The target is a DUF3211 domain-containing protein from Thermofilum sp.

Target sequence: MQNFRLANPEALVDIYRRVAQEAAPAKNVSRGGADLRKLDEAGSNLELVITYVYKPGRFAKEKTVVAVVPVKRAENGVFVGEVGATVIRVLSMKKGNLEEEWSGSLEEAKAQLPEVVGAFEADMEALTKTLSKRS

Starting nanobody, numbered sequentially along the chain: QVQLVQSGGGLVQAGGSLRLSCAASVRIFSLLDMGWYRQAPGKQRELVADITSGGSTTYADSGKGRFTISRDNAKNTVYLQMNRLKPEDTAVYYCHARLPFNPNLHAWGQGTQVTVSS

All structures and outcomes here are computed predictions, with no experimental confirmation.

## Step 1: CDR1 and CDR3

The S30A, L31W, F101I, N104D variant is one to drop, with much poorer predicted binding. In the starting binder, S30 hydrogen-bonds to target R37 and E47, L31 rests against R37 and V49, and F101 covers target G32 to D35 and T51. The variant cannot be placed reliably, and no single swap can be blamed.

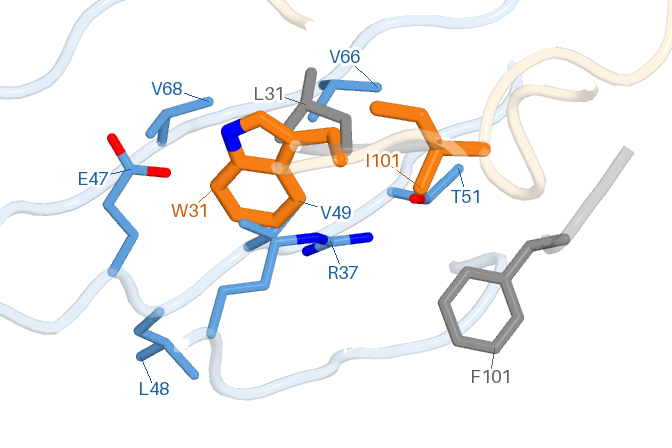
F101I and L31W, overlaid on the earlier pose near target R37, V49 and T51, with old side chains gray, new ones orange and target residues blue. In every panel, a dashed line is a polar contact in that particular model; the discussion ignores those that don't recur across predictions.

## Step 2: Along CDR3

Modelling L99F, F101R, N104Y and L105P suggests far poorer binding. Binder L99 and L105 originally share target T64 and L91, with L105 also reaching S92, M93 and L98. Proline may disrupt this largely nonpolar contact, though no dependable pose emerges to show it.

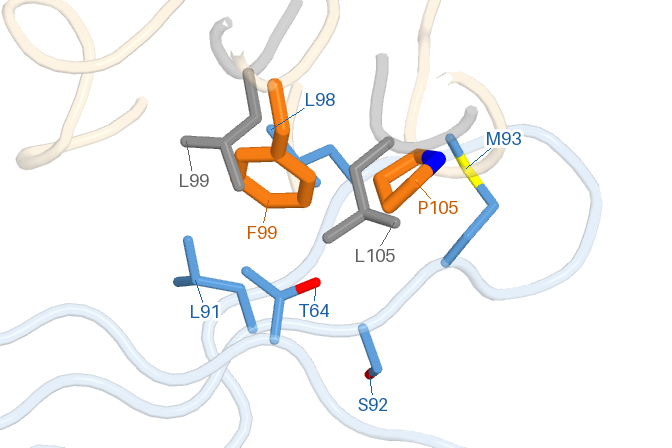
L105P and L99F beside target T64, L91, M93 and L98.

## Step 3: All three loops

The model says S30D, S53G, G54V and L105E weaken the interface. The swaps remove binder S53's hydroxyl, a hydrogen-bonding partner for target D35 and R37, and put a charge where L105 meets hydrophobic side chains. Either could be costly, but the new arrangement is uncertain.

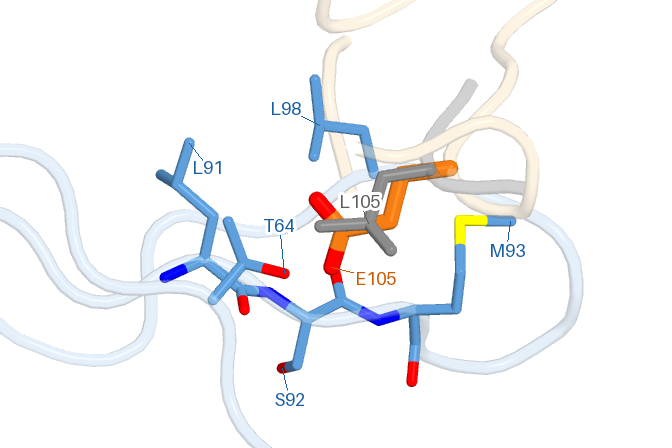
L105E, overlaid on the earlier pose among target T64, L91, M93 and L98.

## Step 4: Lysine and larger side chains

The L31K, G54T, L99F, F101W variant is predicted to be a much weaker binder than the best design so far. Lysine brings a positive charge to a position beside target R37, and both CDR3 swaps add bulk. Without a trustworthy pose, repulsion and crowding remain conjectures.

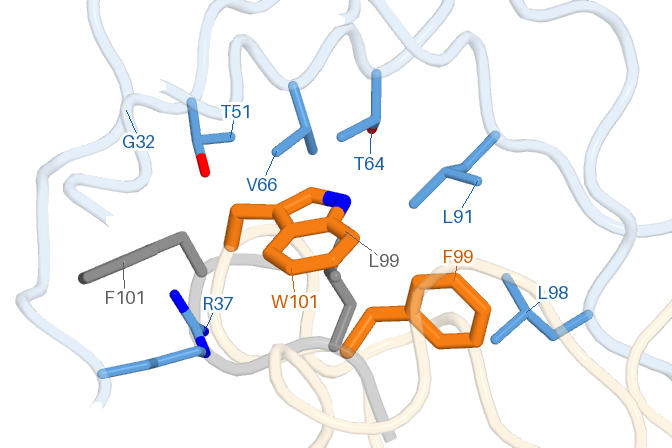
F101W and L99F, overlaid on the earlier pose near target G32, T51, T64 and L91.

## Step 5: Positions 101 and 106

The F101Y, H106Q variant is set aside, as it is expected to bind worse. Tyrosine adds a hydroxyl to the ring lying over target G32 to D35. Glutamine replaces a histidine that touches target M93 and pairs with L98 backbone to backbone. The new contacts are unresolved, so either swap could be responsible.

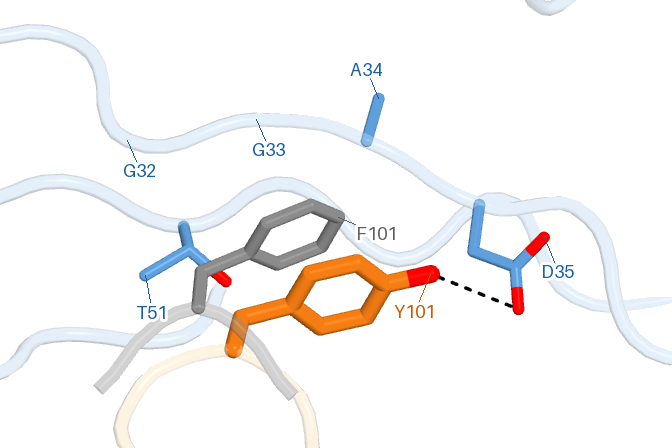
F101Y beside target G32 to D35 and T51.

## Step 6: CDR1 and CDR2

Modelling I28V, L32H, S53L and G54S points to poorer binding, so the starting design still stands. Binder I28 sits against target R89, L91 and L98, and binder L32 also meets L98. Shortening one and making the other polar may loosen that cluster, although the variant has no reliable pose.

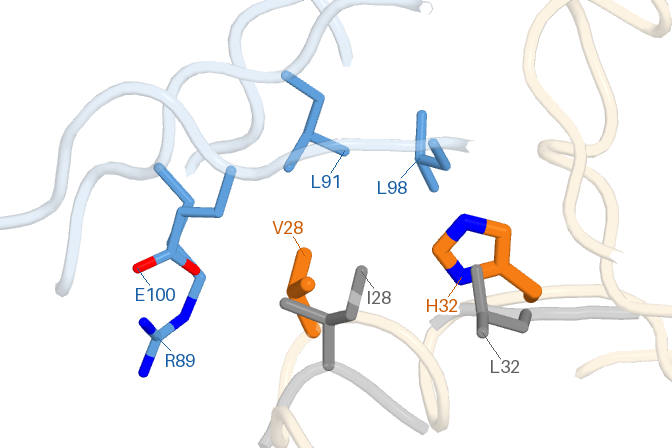
I28V and L32H near target R89, L91, L98 and E100.

## Step 7: Histidine at 101

The model says F101H strengthens the interface, and the swap is carried forward. Histidine keeps phenylalanine's packing against target G32, G33, A34 and T51, while adding hydrogen bonds to D35 and the backbone of G32 and A34. A compact polar ring seems to suit this stretch, where small side chains leave the backbone accessible. Elsewhere, binder R27 gains a salt bridge to target E100.

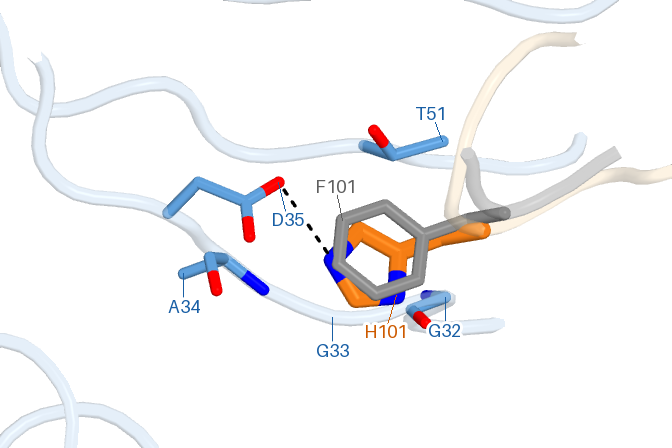
F101H beside target G32, G33, A34, D35 and T51.

## Step 8: Glycine at 104

The N104G variant is about level with the best design so far in predicted binding, and is not adopted. Asparagine and glycine both only graze target M93, so this side chain probably contributes little.

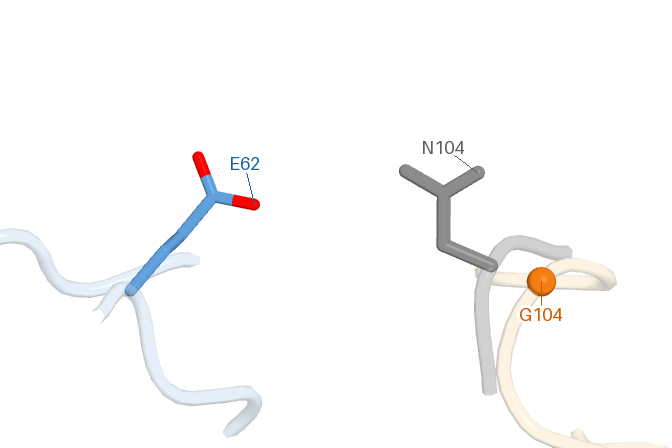
N104G shown with target E62.

## Step 9: Two tyrosines

The I28Y, N102Y variant is a drop, predicted to bind far worse. Binder position 28 trades target L98 for R89 and E100 while keeping L91. Position 102 exchanges its hydrogen bond to target T64 for packing against G32, T51 and V53.

Binder V2 gains a hydrogen bond to target N97, but R27 loses its salt bridge, L32 its contact with target L98, and H101 its bond to target G32. The added rings may be displacing their neighbours.

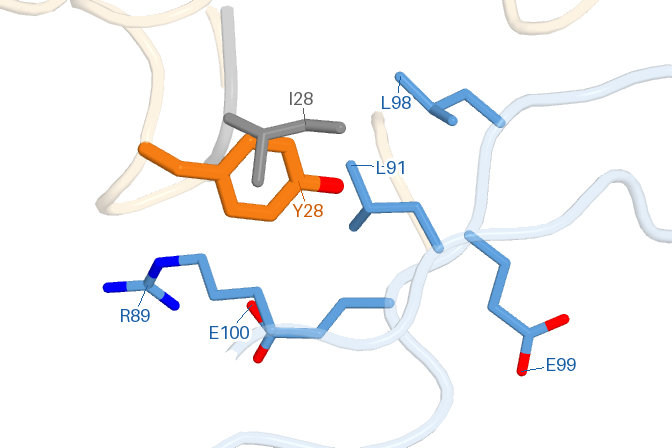
I28Y among target R89, L91, L98 and E100.

## Step 10: Arginine at 100

Modelling P100R suggests essentially unchanged binding, so F101H remains the only retained swap. Where proline skims target D35, arginine forms a salt bridge. That gain may be offset as binder S30 loses its backbone hydrogen bond to target R37 and binder L99 loses its packing against T64 and V66.

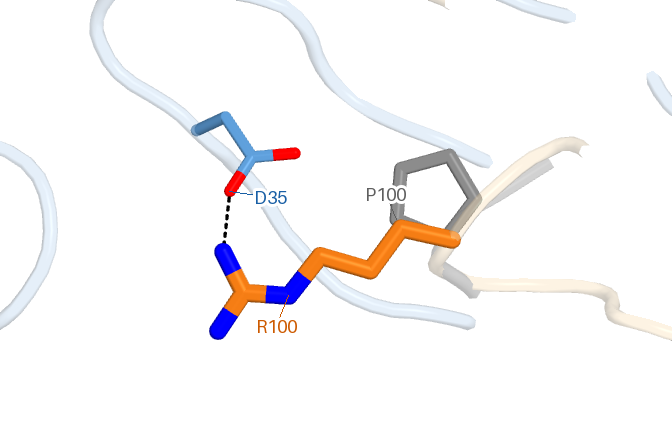
P100R beside target D35.

## Step 11: CDR2 and CDR3

The model says G54N, P100R, N104G and A107L together strengthen the interface, and all four are kept. Two previously unengaged binder positions join in: N54 hydrogen-bonds to the backbone of target L36 and K38 and leans on R37, while L107 settles against target N97 and L98. Binder R100 bridges to D35, though L32 and L99 lose packing.

Since P100R and N104G are each neutral alone, N54 and L107 are plausible contributors, but neither is tested separately.

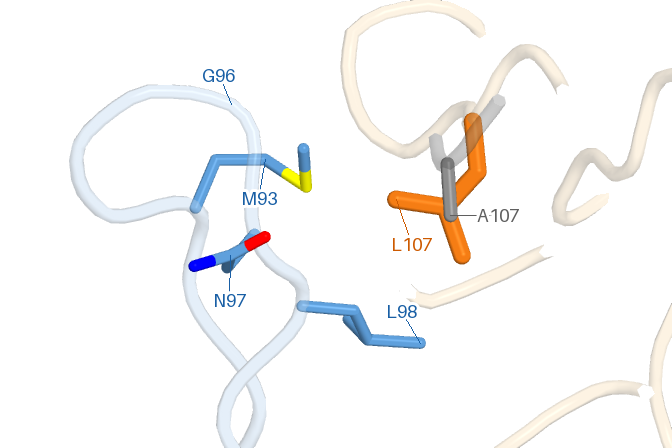
A107L near target M93, G96, N97 and L98.

## Step 12: Positions 28 and 32

The I28Y, L32M variant is computed to be a far weaker binder than the best design so far. Binder Y28 leaves target L91 and L98 to pack and hydrogen-bond with R89, and M32 finds no stable partner. Despite new contacts from binder Q1 and L31, S30 and N54 lose hydrogen bonds to target L36 through K38. Both Y28 variants give up that position's contact with L98, hinting that tyrosine fits poorly, though each carries a second swap.

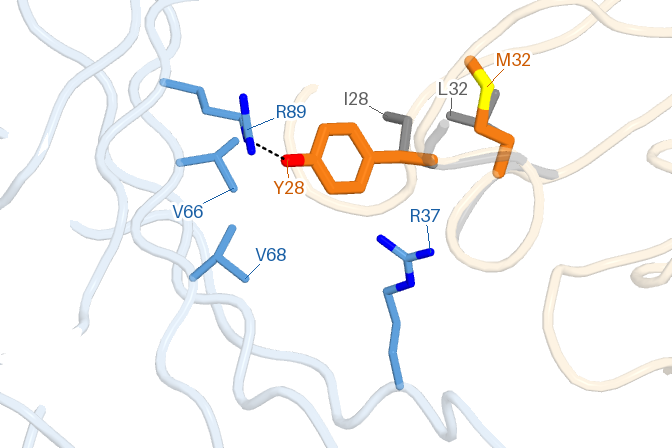
I28Y and L32M, with the old binder overlaid on the new pose, near target R37, V66, V68 and R89.

## Step 13: Position 30 and CDR3

The S30D, L99T, R100H, H101R variant is discarded, with much worse predicted binding. It replaces both CDR3 partners of target D35: salt-bridging R100 and hydrogen-bonding H101. Arginine at 101 probably cannot mimic the ring's close fit, but no credible pose is available to check this.

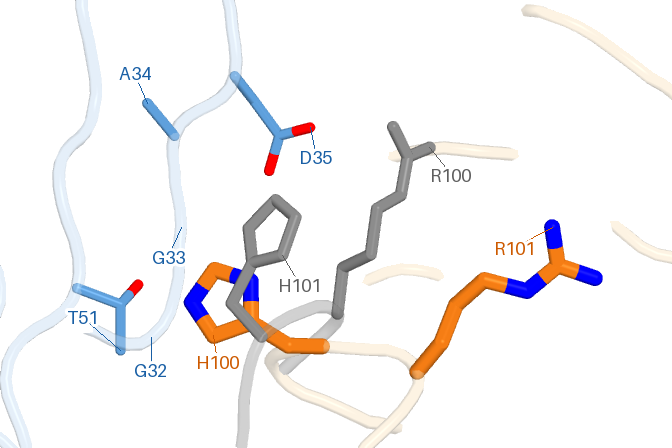
H101R and R100H, overlaid on the earlier pose beside target G32 to D35 and T51.

## Step 14: Positions 31, 32, 53 and 100

Modelling L31I, L32F, S53T and R100S suggests much poorer binding, with no settled pose. Serine cannot keep the salt bridge to target D35, yet adding that bridge alone is neutral in step 10. Reshaping binder L31, which lies against target R37 and V49, or its neighbour L32 may therefore matter too.

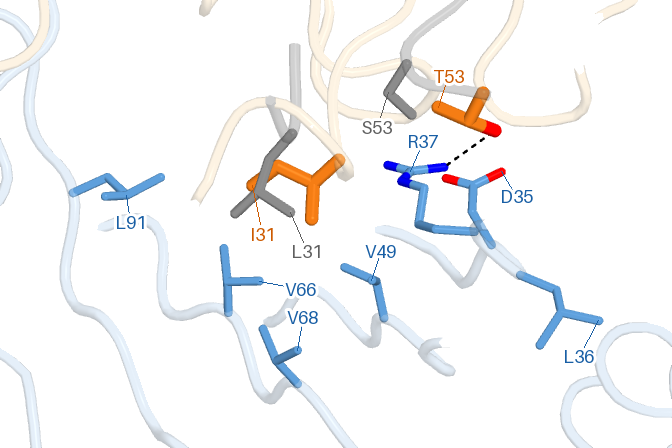
L31I and S53T near target D35, R37 and V49.

## Step 15: Within CDR2

The model says S53L and G55D strengthen the interface, and both go forward. By now binder S53 only brushes target R37, whereas leucine packs against both D35 and R37. Binder D55 makes no lasting contact, and N54 loses its bond to target K38. The added packing is the likelier explanation, though S53L is never isolated and also appears in step 6's losing combination.

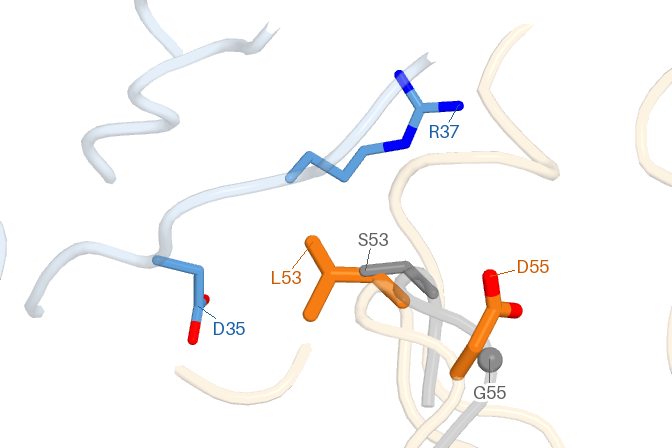
S53L and G55D beside target D35 and R37.

## Step 16: Lysine at 32

The L32K variant is predicted to be a much weaker binder than the best design so far, and its placement is unreliable. Binder L32 hardly reaches target L98, so direct contacts do not explain the loss. Leucine may instead support the shape of the binding loops.

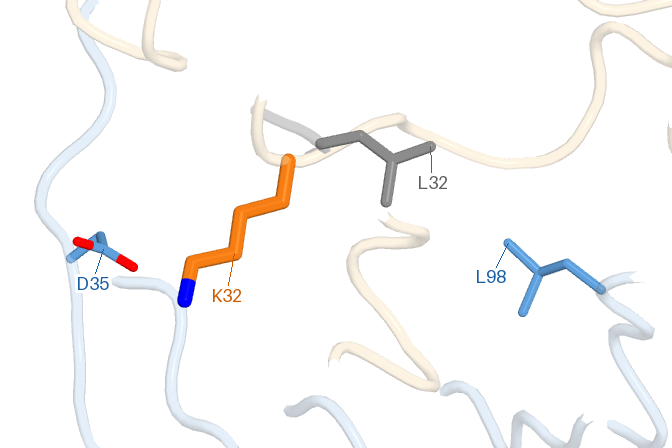
L32K, overlaid on the earlier pose near target D35 and L98.

## The best design and what the target favors

The best design carries S53L, G54N, G55D, P100R, F101H, N104G and A107L. It has a confidently modelled interface and is predicted to bind far better than the start.

Final sequence: QVQLVQSGGGLVQAGGSLRLSCAASVRIFSLLDMGWYRQAPGKQRELVADITLNDSTTYADSGKGRFTISRDNAKNTVYLQMNRLKPEDTAVYYCHARLRHNPGLHLWGQGTQVTVSS

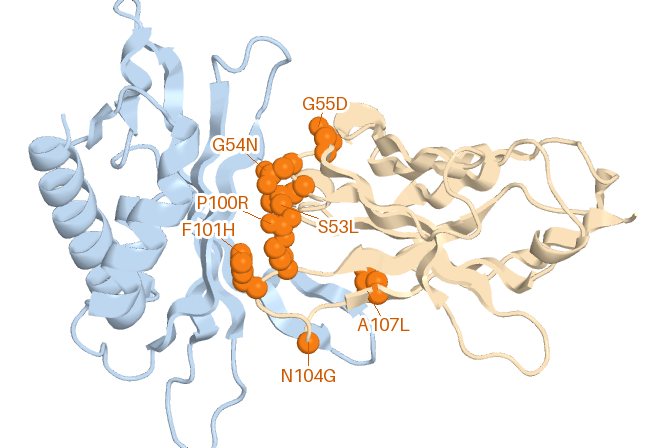
The final complex, with the target pale blue, the binder pale orange and side chains that differ from the start as orange spheres.

The predictions favor a binder that serves two regions. Along target G32 to R37, they favor polar groups that reach the backbone and D35. Binder H101 has the clearest support, joined by N54 on target L36 and R100 on D35, although R100 alone brings no gain. Binder S30 hydrogen-bonds to target R37, while L53 and L31 supply packing against R37 and V49, respectively.

Around target L91, M93 and L98, the predictions favor aliphatic side chains: binder V26, I28, L105 and L107. Hydrogen bonds from binder Q3 to target L98 and from N102 to target T64 flank this patch.

Keep leucine at binder position 32, where lysine alone is very costly. Position 104 accepts asparagine or glycine. On the weaker evidence of combined swaps, avoid tyrosine at 28 or 102, glutamate or proline at 105, and isoleucine, arginine or larger rings at 101.